# Side-chain replacements in a nanobody against a viral endonuclease

A binder at this site had to cover hydrophobic side chains from helices and strands while accommodating the charged residues and polar backbone around them. The target was an endonuclease from Prokaryotic dsDNA virus sp., and the binder was a nanobody. Every structure and binding outcome came from computation, and none from measurement.

Target sequence: MSIRFENKKDLERENKAVSFFCKLYGFTFKKLGDNDVDFAIIKNNRIICYLEVKGRNRYLNDCYPLPVAIRKLLKLSDKRLNPVMLWACYDGIIFSRVELLKGEIKTGGRKPRVGSTNDIEIMAYYDKDKNLIEVKYEMQKL

Starting nanobody: EVQLVESGGGVVQPGGSLRLSCVASRILDFLSVRAWYRQTPGNQRDWLATIIGETYKNYADSVKGRFTVSRDNAKNTVYLQMNSLRPEDTALYYCRDIQNDYWGQGTLVTVSS

Predicted complex (target, then binder):
């Protein structure tokens, strides 16, 4: 069984990241329910993509490879969602359209067992690549 | 295959201004990152500016304050507004789509008296 720890700072970092991403593109967003992807991304009153966000307790210069649980990617497998994956680092964000992600899939936690899916963390790992867009927060600019 | 086409180069006096355009032959990815580079003979291409989305712009120190990058997604076009031009800005100017590593053929800017 994987235990997901979300505290106030992690949630704030994820919210900051989504807000910053939307400001980059002139988008807005709507938080979706717990059984959906995290956000619908909206421009001109139309949903343009769906976005999943994950906190990354690292800085941009020390965050690779980027891990994602396959269960999150399965939420984004419907191409009609035009899905985007976003990582919220301490000093900025990393994002890409899911269809452009190229990575290695392996187990990242407990060994898989027959008949148990909740305790299995099959992970995709993404190395630095030009398809991964990094944007540092602008706190260092005037 | 996407073709990038730069235009707007030409000859201008020092202190003058030019606006370069880069048109993509089809609609680019909505997250596309566009950039401008320049090259003098015998040298590598130098990065000048990057635009991400509509609001994030970053510049090389050598052009900061003089050059401005912008985009018009409806026209599949990015722009480089170049002000206070100097003779050392004379170069072949290229635009780039970073994710797909597409380059234009370049447009020549000559700054001379």
């Amino acid at each position: 069984m994987s235990i997901r720890f979300e505290n106030k700072k992690d949630l704030e970092r994820e919210n900051k990241a989504v807000s910053f991403f939307c400001k980059l593109y002139g988008f807005t967003f709507k938080k979706l329910g717990d059984n959906d992807v995290d956000f619908a991304i909206i421009k001109n009153n139309r949903i343009i993509c769906y976005l999943e966000v994950k906190g990354r307790n690292r800085y941009l210069n020390d965050c690779y490879p980027l891990p994602v649980a396959i269960r999150k990617l399965l939420k984004l497998s419907d191409k009609r969602l035009n899905p985007v994956m976003l990582w919220a680092c301490y000093d900025g964000i990393i994002f890409s359209r899911v269809e452009l992600l190229k990575g290695e899939i392996k187990t990242g936690g407990r060994k898989p067992r027959v008949g148990s899916t909740n305790d299995i963390e099959i992970m995709a790992y993404y190395d630095k690549d030009k398809n991964l867009i990094e944007v540092k927060y602008e706190m260092q600019k005037l | 295959e996407v073709q990038l086409v730069e235009s707007g180069g030409g000859v201008v006096q020092p202190g003058g201004s030019l606006r370069l355009s880069c048109v993509a032959s089809r609609i680019l990815d909505f997250l596309s990152v566009r950039a401008w580079y320049r090259q003098t003979p015998g040298n590598q291409r130098d990065w000048l500016a990057t635009i991400i989305g509509e609001t994030y712009k970053n510049y090389a120190d050598s052009v900061k304050g003089r050059f401005t990058v912008s985009r018009d997604n409806a026209k599949n076009t990015v722009y480089l507004q170049m002000n206070s031009l100097r003779p050392e800005d004379t170069a072949l100017y290229y635009c780039r789509d970073i994710q797909n590593d597409y380059w234009g053929q370049g447009t020549l800017v000559t700054v001379s008296s």

Residues were numbered sequentially along each chain, without an antibody numbering scheme. All three binding loops, CDR1 to CDR3, touched the target at the start. A script made two replacements at a time in the best design so far, so each outcome belonged to a pair.

## Design 1: Lys31 and Leu54

With lysine in place of Leu31 and leucine in place of Glu54, predicted affinity fell sharply. In CDR1, Leu31 had nestled among target Phe21, Tyr25, Val84 and Phe95, while Glu54 in CDR2 had formed a salt bridge with target Lys43. The new complex could not be modelled reliably. A charge among those hydrophobic residues was a likely liability, possibly compounded by removal of the salt bridge.

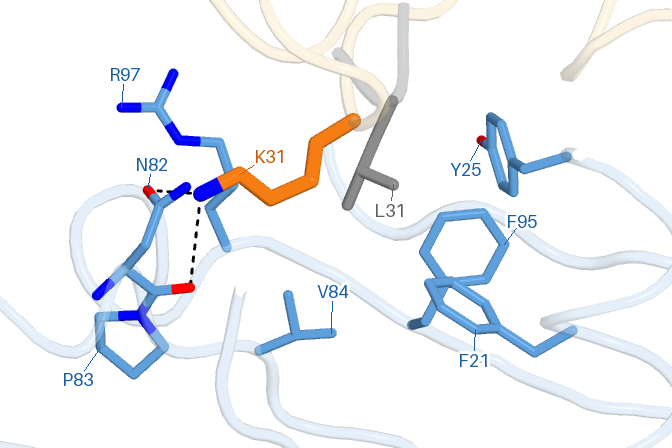
Lysine (orange, new) in place of Leu31 (gray, old), with target residues in blue, including Phe21, Tyr25, Val84 and Phe95. The close-ups each come from a single predicted structure, whose polar contacts are dashed; the text follows the consensus of the predictions, so the two can differ.

## Design 2: Ile30 and Asn56

Isoleucine in place of Phe30, with asparagine in place of Tyr56, was disfavored by the calculation. The Phe30 ring in CDR1 had touched target Phe27, Cys49, Asn82 and Arg97, whereas isoleucine reached only Phe27. In CDR2, Asn56 kept target Leu24 but lost Val135. The smaller side chains probably covered too little surface.

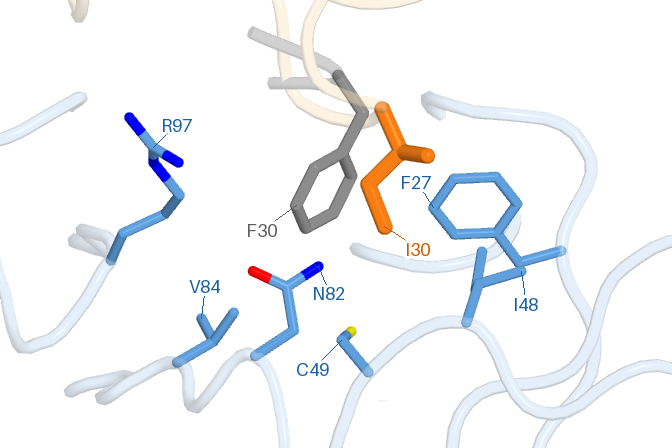
Isoleucine in place of Phe30, near target Phe27, Cys49, Asn82 and Arg97.

## Design 3: Trp29 and Thr99

Tryptophan in place of Asp29 and threonine in place of Gln99 had a negative predicted effect. Asp29 in CDR1 had paired with target Arg97, but tryptophan found no stable partner. In CDR3, position 99 moved from target Ile133 to Arg97. Binder Glu54 also lost target Tyr25 and Lys43, suggesting a cost spread across the interface.

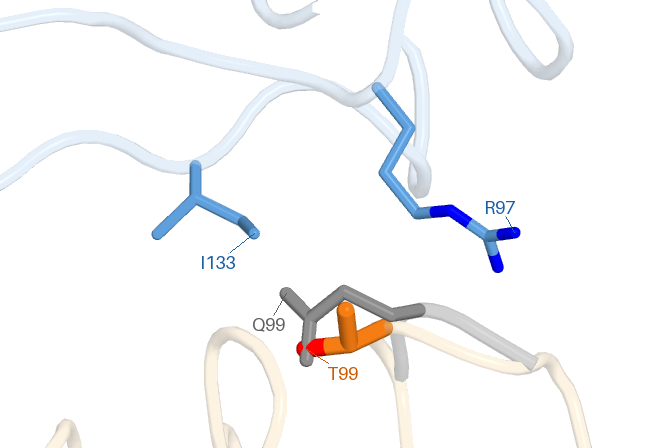
Threonine in place of Gln99, near target Arg97 and Ile133, with the old binder overlaid on the new pose.

## Design 4: Phe31 and Leu98

Phenylalanine in place of Leu31 and leucine in place of Ile98 were strongly disfavored by the calculation. Phe31 kept target Tyr25, Val84 and Phe95 but exchanged Phe21 for Arg97, which binder Phe30 no longer touched. Position 98 in CDR3 only grazed target Lys130, before and after. Shape therefore seemed to matter at position 31, beyond hydrophobicity alone.

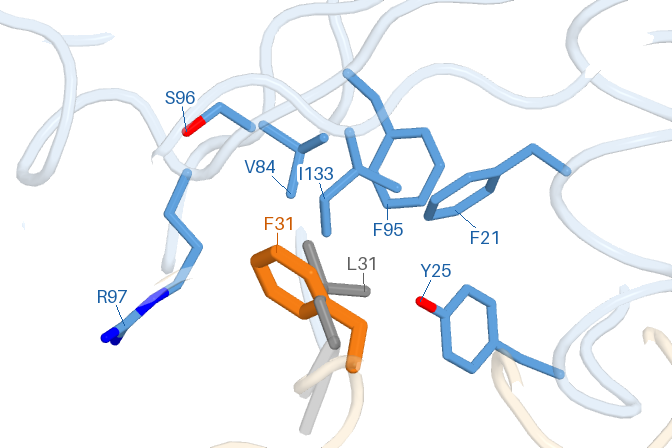
Phenylalanine in place of Leu31, among target Phe21, Tyr25, Phe95 and Arg97.

## Design 5: Glu29 and Arg55

Glutamate in place of Asp29 and arginine in place of Thr55 left predicted affinity about level, and the pair was not kept. The salt bridge to target Arg97 disappeared, as did the hydrogen bonds from Thr55 in CDR2 to the target backbone at Lys23 and Leu24. Either these were worth little, or new contacts, such as binder Ile98 against target Ile133, compensated.

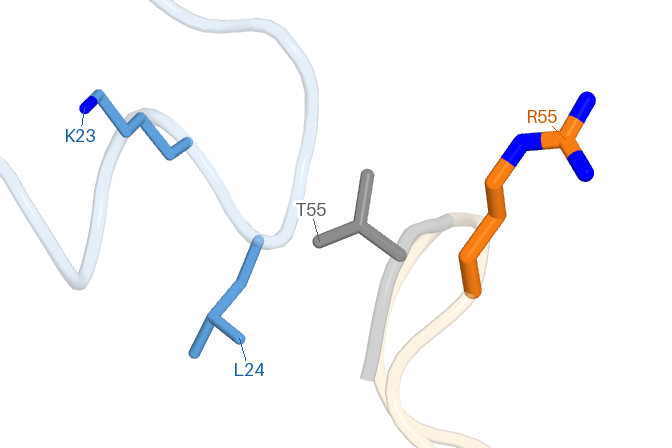
Arginine in place of Thr55, beside target Lys23 and Leu24.

## Design 6: Leu30 and Phe56

For leucine in place of Phe30 and phenylalanine in place of Tyr56, the predicted effect was roughly neutral, and neither was retained. Leu30 stayed on target Phe27 and traded the ring's other partners for Lys43 and Ile48. Phe56 still lay against target Leu24 and Val135, suggesting that the tyrosine hydroxyl was dispensable here.

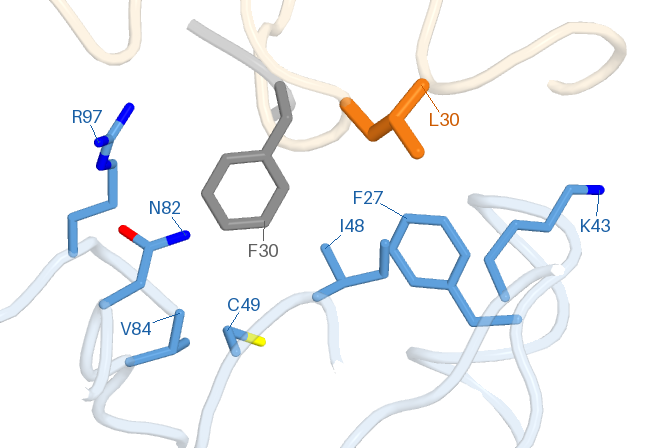
Leucine in place of Phe30, near target Phe27, Lys43, Ile48 and Cys49.

## Design 7: Tyr31 and Leu98

Tyrosine in place of Leu31, with leucine in place of Ile98, had a large negative predicted effect. Tyr31 hydrogen-bonded to the backbone of target Asn82 but left the aromatic cluster of Phe21, Tyr25 and Phe95. Binder Phe30 lost target Asn82 and Arg97. The larger ring apparently fitted poorly and disturbed its neighbor.

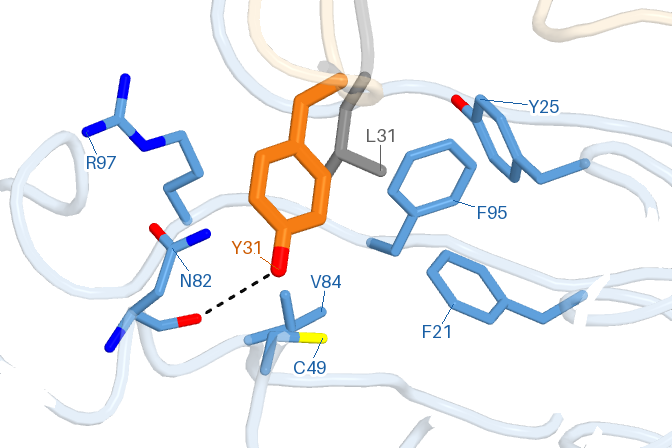
Tyrosine in place of Leu31, with target Phe21, Tyr25, Asn82 and Phe95.

## Design 8: Tyr30 and Gly52

With tyrosine in place of Phe30 and glycine in place of Ile52, predicted affinity fell steeply. No dependable binding geometry emerged. Ile52 in CDR2 had spanned target Tyr25, Ile133 and Val135, so glycine probably left a gap and loosened the loop. The added hydroxyl at binder position 30 may also have contributed.

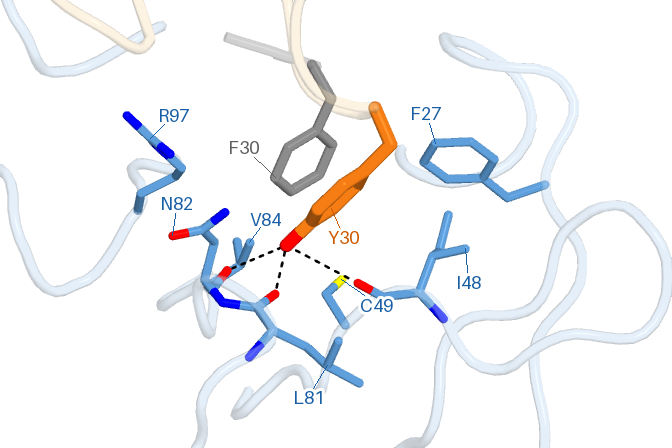
Tyrosine in place of Phe30, near target Phe27, Cys49, Asn82 and Arg97.

## Design 9: Asp54 and Phe56

Aspartate in place of Glu54 and phenylalanine in place of Tyr56 were disfavored by the calculation. Asp54 preserved the salt bridge to target Lys43 but lost contact with Tyr25 and a backbone hydrogen bond to Leu24. Phe56 added target Met139 and Gln140. Because Phe56 had been tolerated in design 6, the shorter acid was the likelier cause.

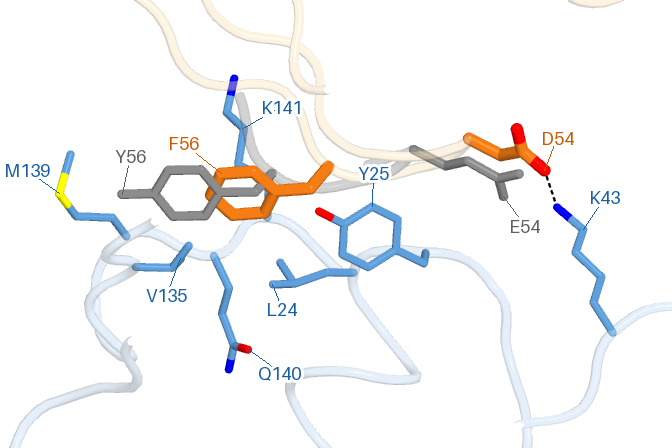
Phenylalanine in place of Tyr56 and aspartate in place of Glu54, with target Leu24, Tyr25, Lys43 and Val135.

## Design 11's predecessor: Tyr31 and Asn101

Tyrosine in place of Leu31 and asparagine in place of Asp101 produced a large fall in predicted affinity. Tyr31 hydrogen-bonded to target Arg97 but again lost Phe21 and Phe95. Neutral Asn101 in CDR3 gave up the salt bridge to target Lys130. Tyrosine had now fared badly with two different partners, which pointed toward position 31.

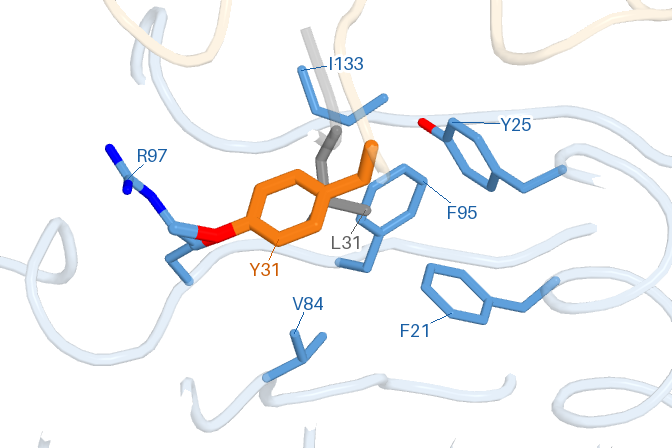
Tyrosine in place of Leu31, among target Phe21, Tyr25, Phe95 and Arg97.

## Design 11: Ile53 and Leu56

For isoleucine in place of Gly53 and leucine in place of Tyr56, the predicted effect was negative. Ile53, like the glycine, only brushed the target, and Leu56 kept target Leu24 and Val135. However, the nanobody shifted, gaining CDR3 contacts while losing some in CDR1. A branched residue at position 53 may have restricted the CDR2 backbone.

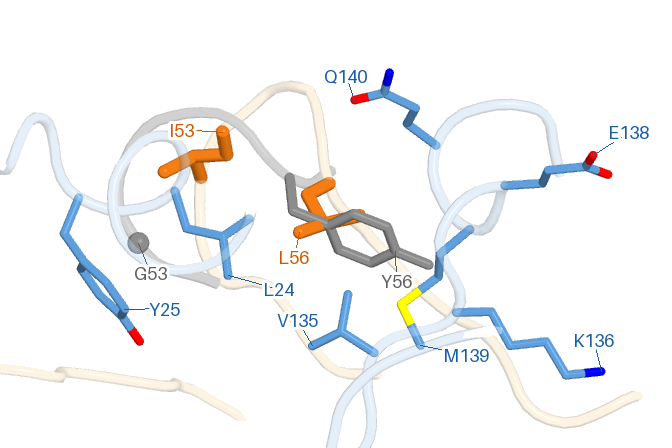
Leucine in place of Tyr56 and isoleucine in place of Gly53, near target Leu24, Tyr25, Val135 and Gln140.

## Design 12: Pro32 and Gln58

With proline in place of Ser32 and glutamine in place of Asn58, predicted affinity rose, and this replaced the starting nanobody as the best design so far. Neither old residue had made a lasting contact. Pro32 rested on target Tyr25 and formed a backbone hydrogen bond to it, while the longer Gln58 reached the backbone of target Glu134. These gains in CDR1 and CDR2, with new CDR3 contacts at target Asn131 and Ile133, apparently outweighed losses that included binder Asp29's salt bridge and Leu31's backbone hydrogen bond.

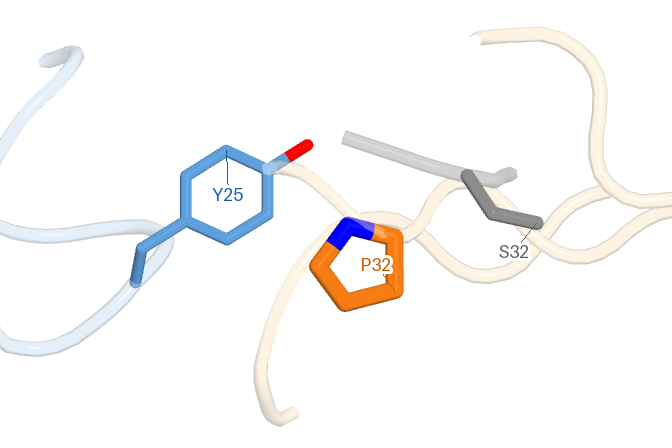
Proline in place of Ser32, beside target Tyr25.

## Design 13: Arg56 and Trp59

Arginine in place of Tyr56 and tryptophan in place of Tyr59 were favored by the calculation and carried forward. Arginine combines a long hydrocarbon stem with a hydrogen-bonding tip. It kept target Leu24, Val135 and a bond to the Lys136 backbone, adding Met139 and a bond to the Glu138 backbone. Where Tyr59 had lacked a regular partner, Trp59 lay against target Gln140 and Leu142 and made a backbone hydrogen bond to Gln140. Binder framework residue Lys64 also met Leu142. Wider coverage of the target's C-terminal loop plausibly explained the gain.

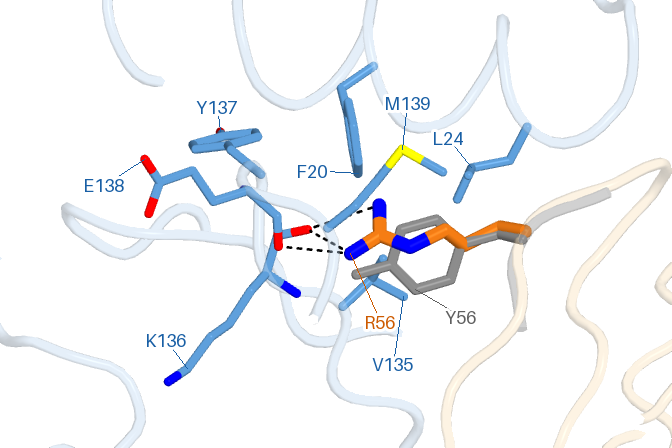
Arginine in place of Tyr56, with target Leu24, Val135, Lys136, Glu138 and Met139.

## Design 14: Arg31 and Phe52

Arginine in place of Leu31 and phenylalanine in place of Ile52 had a strongly negative predicted effect. Both old residues had touched target Tyr25 and Phe95, and the altered nanobody could not be placed with confidence. Adding charge and bulk to the same hydrophobic patch probably disrupted it.

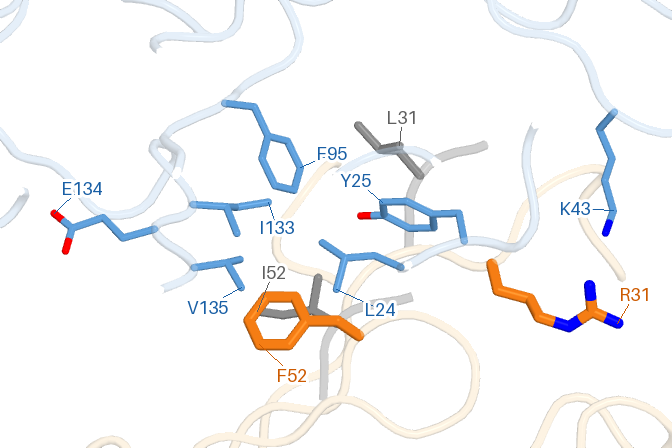
Phenylalanine in place of Ile52 and arginine in place of Leu31, near target Tyr25, Phe95, Ile133 and Val135.

## Design 15: Ile28 and Thr96

Isoleucine in place of Leu28 and threonine in place of Arg96 had a positive predicted effect, and both were kept. Neither new residue held a contact with the target, and the CDR3 hydrogen bond from Arg96 to target Asn131 was lost, so the contacts did not explain the gain. Relief of charge repulsion was one possibility, since binder Arg96 had approached target Lys130 in designs 3 and 5.

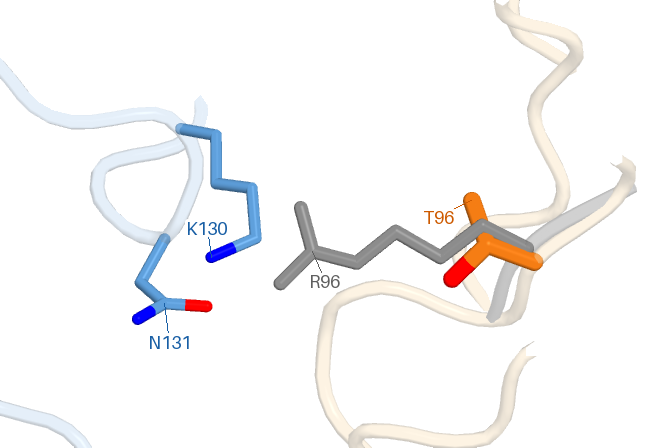
Threonine in place of Arg96, near target Lys130 and Asn131.

## Design 16: His59 and Met99

With histidine in place of Trp59 and methionine in place of Gln99, predicted affinity hardly moved, and design 15 remained the best design so far. His59 kept the backbone hydrogen bond to target Gln140. Gln99 had by now formed hydrogen bonds to the target backbone at Arg97 and Asn131. Methionine gave these up but added contacts that included target Phe95 and Leu100, perhaps an even exchange.

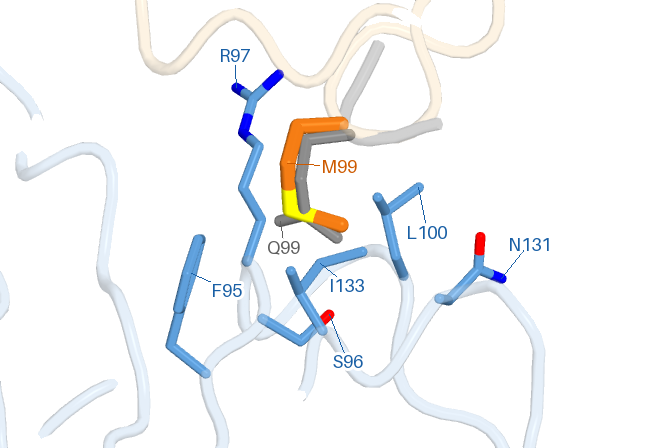
Methionine in place of Gln99, among target Phe95, Arg97, Leu100 and Asn131.

## Design 17: Ser59 and Gly99

Serine in place of Trp59 and glycine in place of Gln99 were disfavored by the calculation. Ser59 retained the backbone hydrogen bond to target Gln140 without the ring's packing. Gly99 only skimmed the target, losing glutamine's hydrogen bonds and its fit against target Ser96, Arg97 and Ile133. Side-chain size seemed to matter at one or both positions.

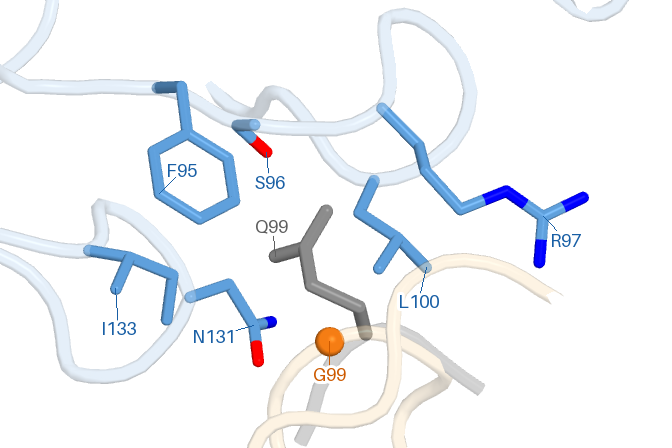
Glycine in place of Gln99, near target Ser96, Arg97, Asn131 and Ile133.

## Design 18: Phe33 and Met58

With phenylalanine in place of Val33 and methionine in place of Gln58, predicted affinity fell greatly. The modelled complex was too uncertain to interpret. Val33 in CDR1 had sat against target Phe95 and Ile133, where a ring may not have fitted. Methionine also lacked an amide for hydrogen bonding to the target Glu134 backbone.

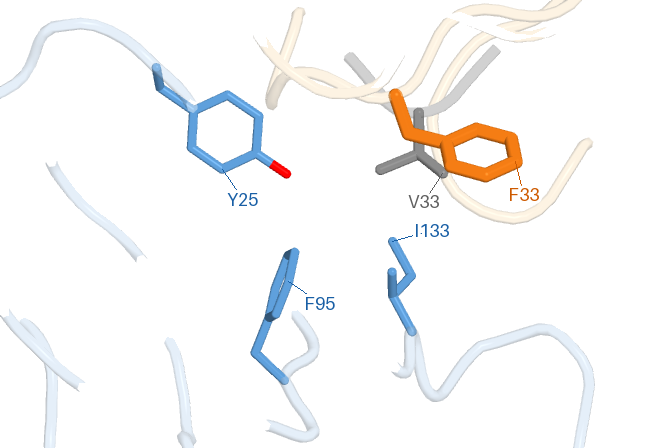
Phenylalanine in place of Val33, with target Tyr25, Phe95 and Ile133.

## The resulting nanobody and the target's preferences

Design 15 was the best overall, with predicted affinity far above that of the start and a confidently modelled interface. It carried Ile28, Pro32, Arg56, Gln58, Trp59 and Thr96.

Final sequence: EVQLVESGGGVVQPGGSLRLSCVASRIIDFLPVRAWYRQTPGNQRDWLATIIGETRKQWADSVKGRFTVSRDNAKNTVYLQMNSLRPEDTALYYCTDIQNDYWGQGTLVTVSS

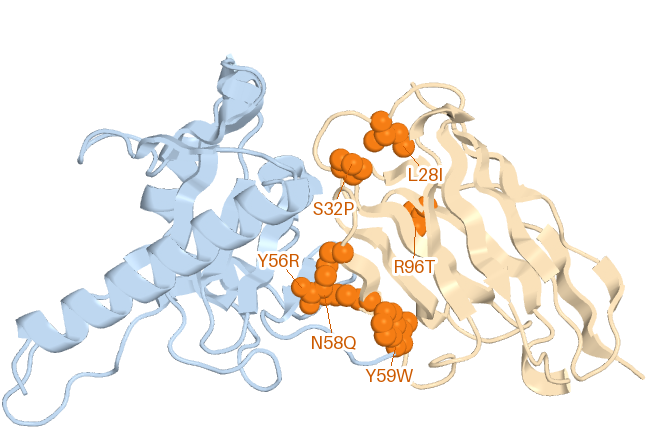
The final complex, with the target in pale blue, the binder in pale orange and the replaced side chains as orange spheres.

The predictions favored an aliphatic core of binder Leu31, Val33 and Ile52 against target Phe21, Tyr25, Phe95, Ile133 and Val135. Beside it they favored proline at binder position 32, phenylalanine or leucine at 30, and glutamate over aspartate at 54. At the edges they favored residues large enough to reach the target's last strand and neighboring loops, with Arg56, Gln58 and Gln99 hydrogen-bonding to its backbone and Trp59 adding packing.

Although no replacement was tested alone, the predictions argued most strongly against charge or aromatic rings at binder position 31, glycine or phenylalanine at 52, and phenylalanine at 33. They also disfavored shrinking positions 59 and 99 together. The favored designs left the core residues unchanged and extended the interface around them.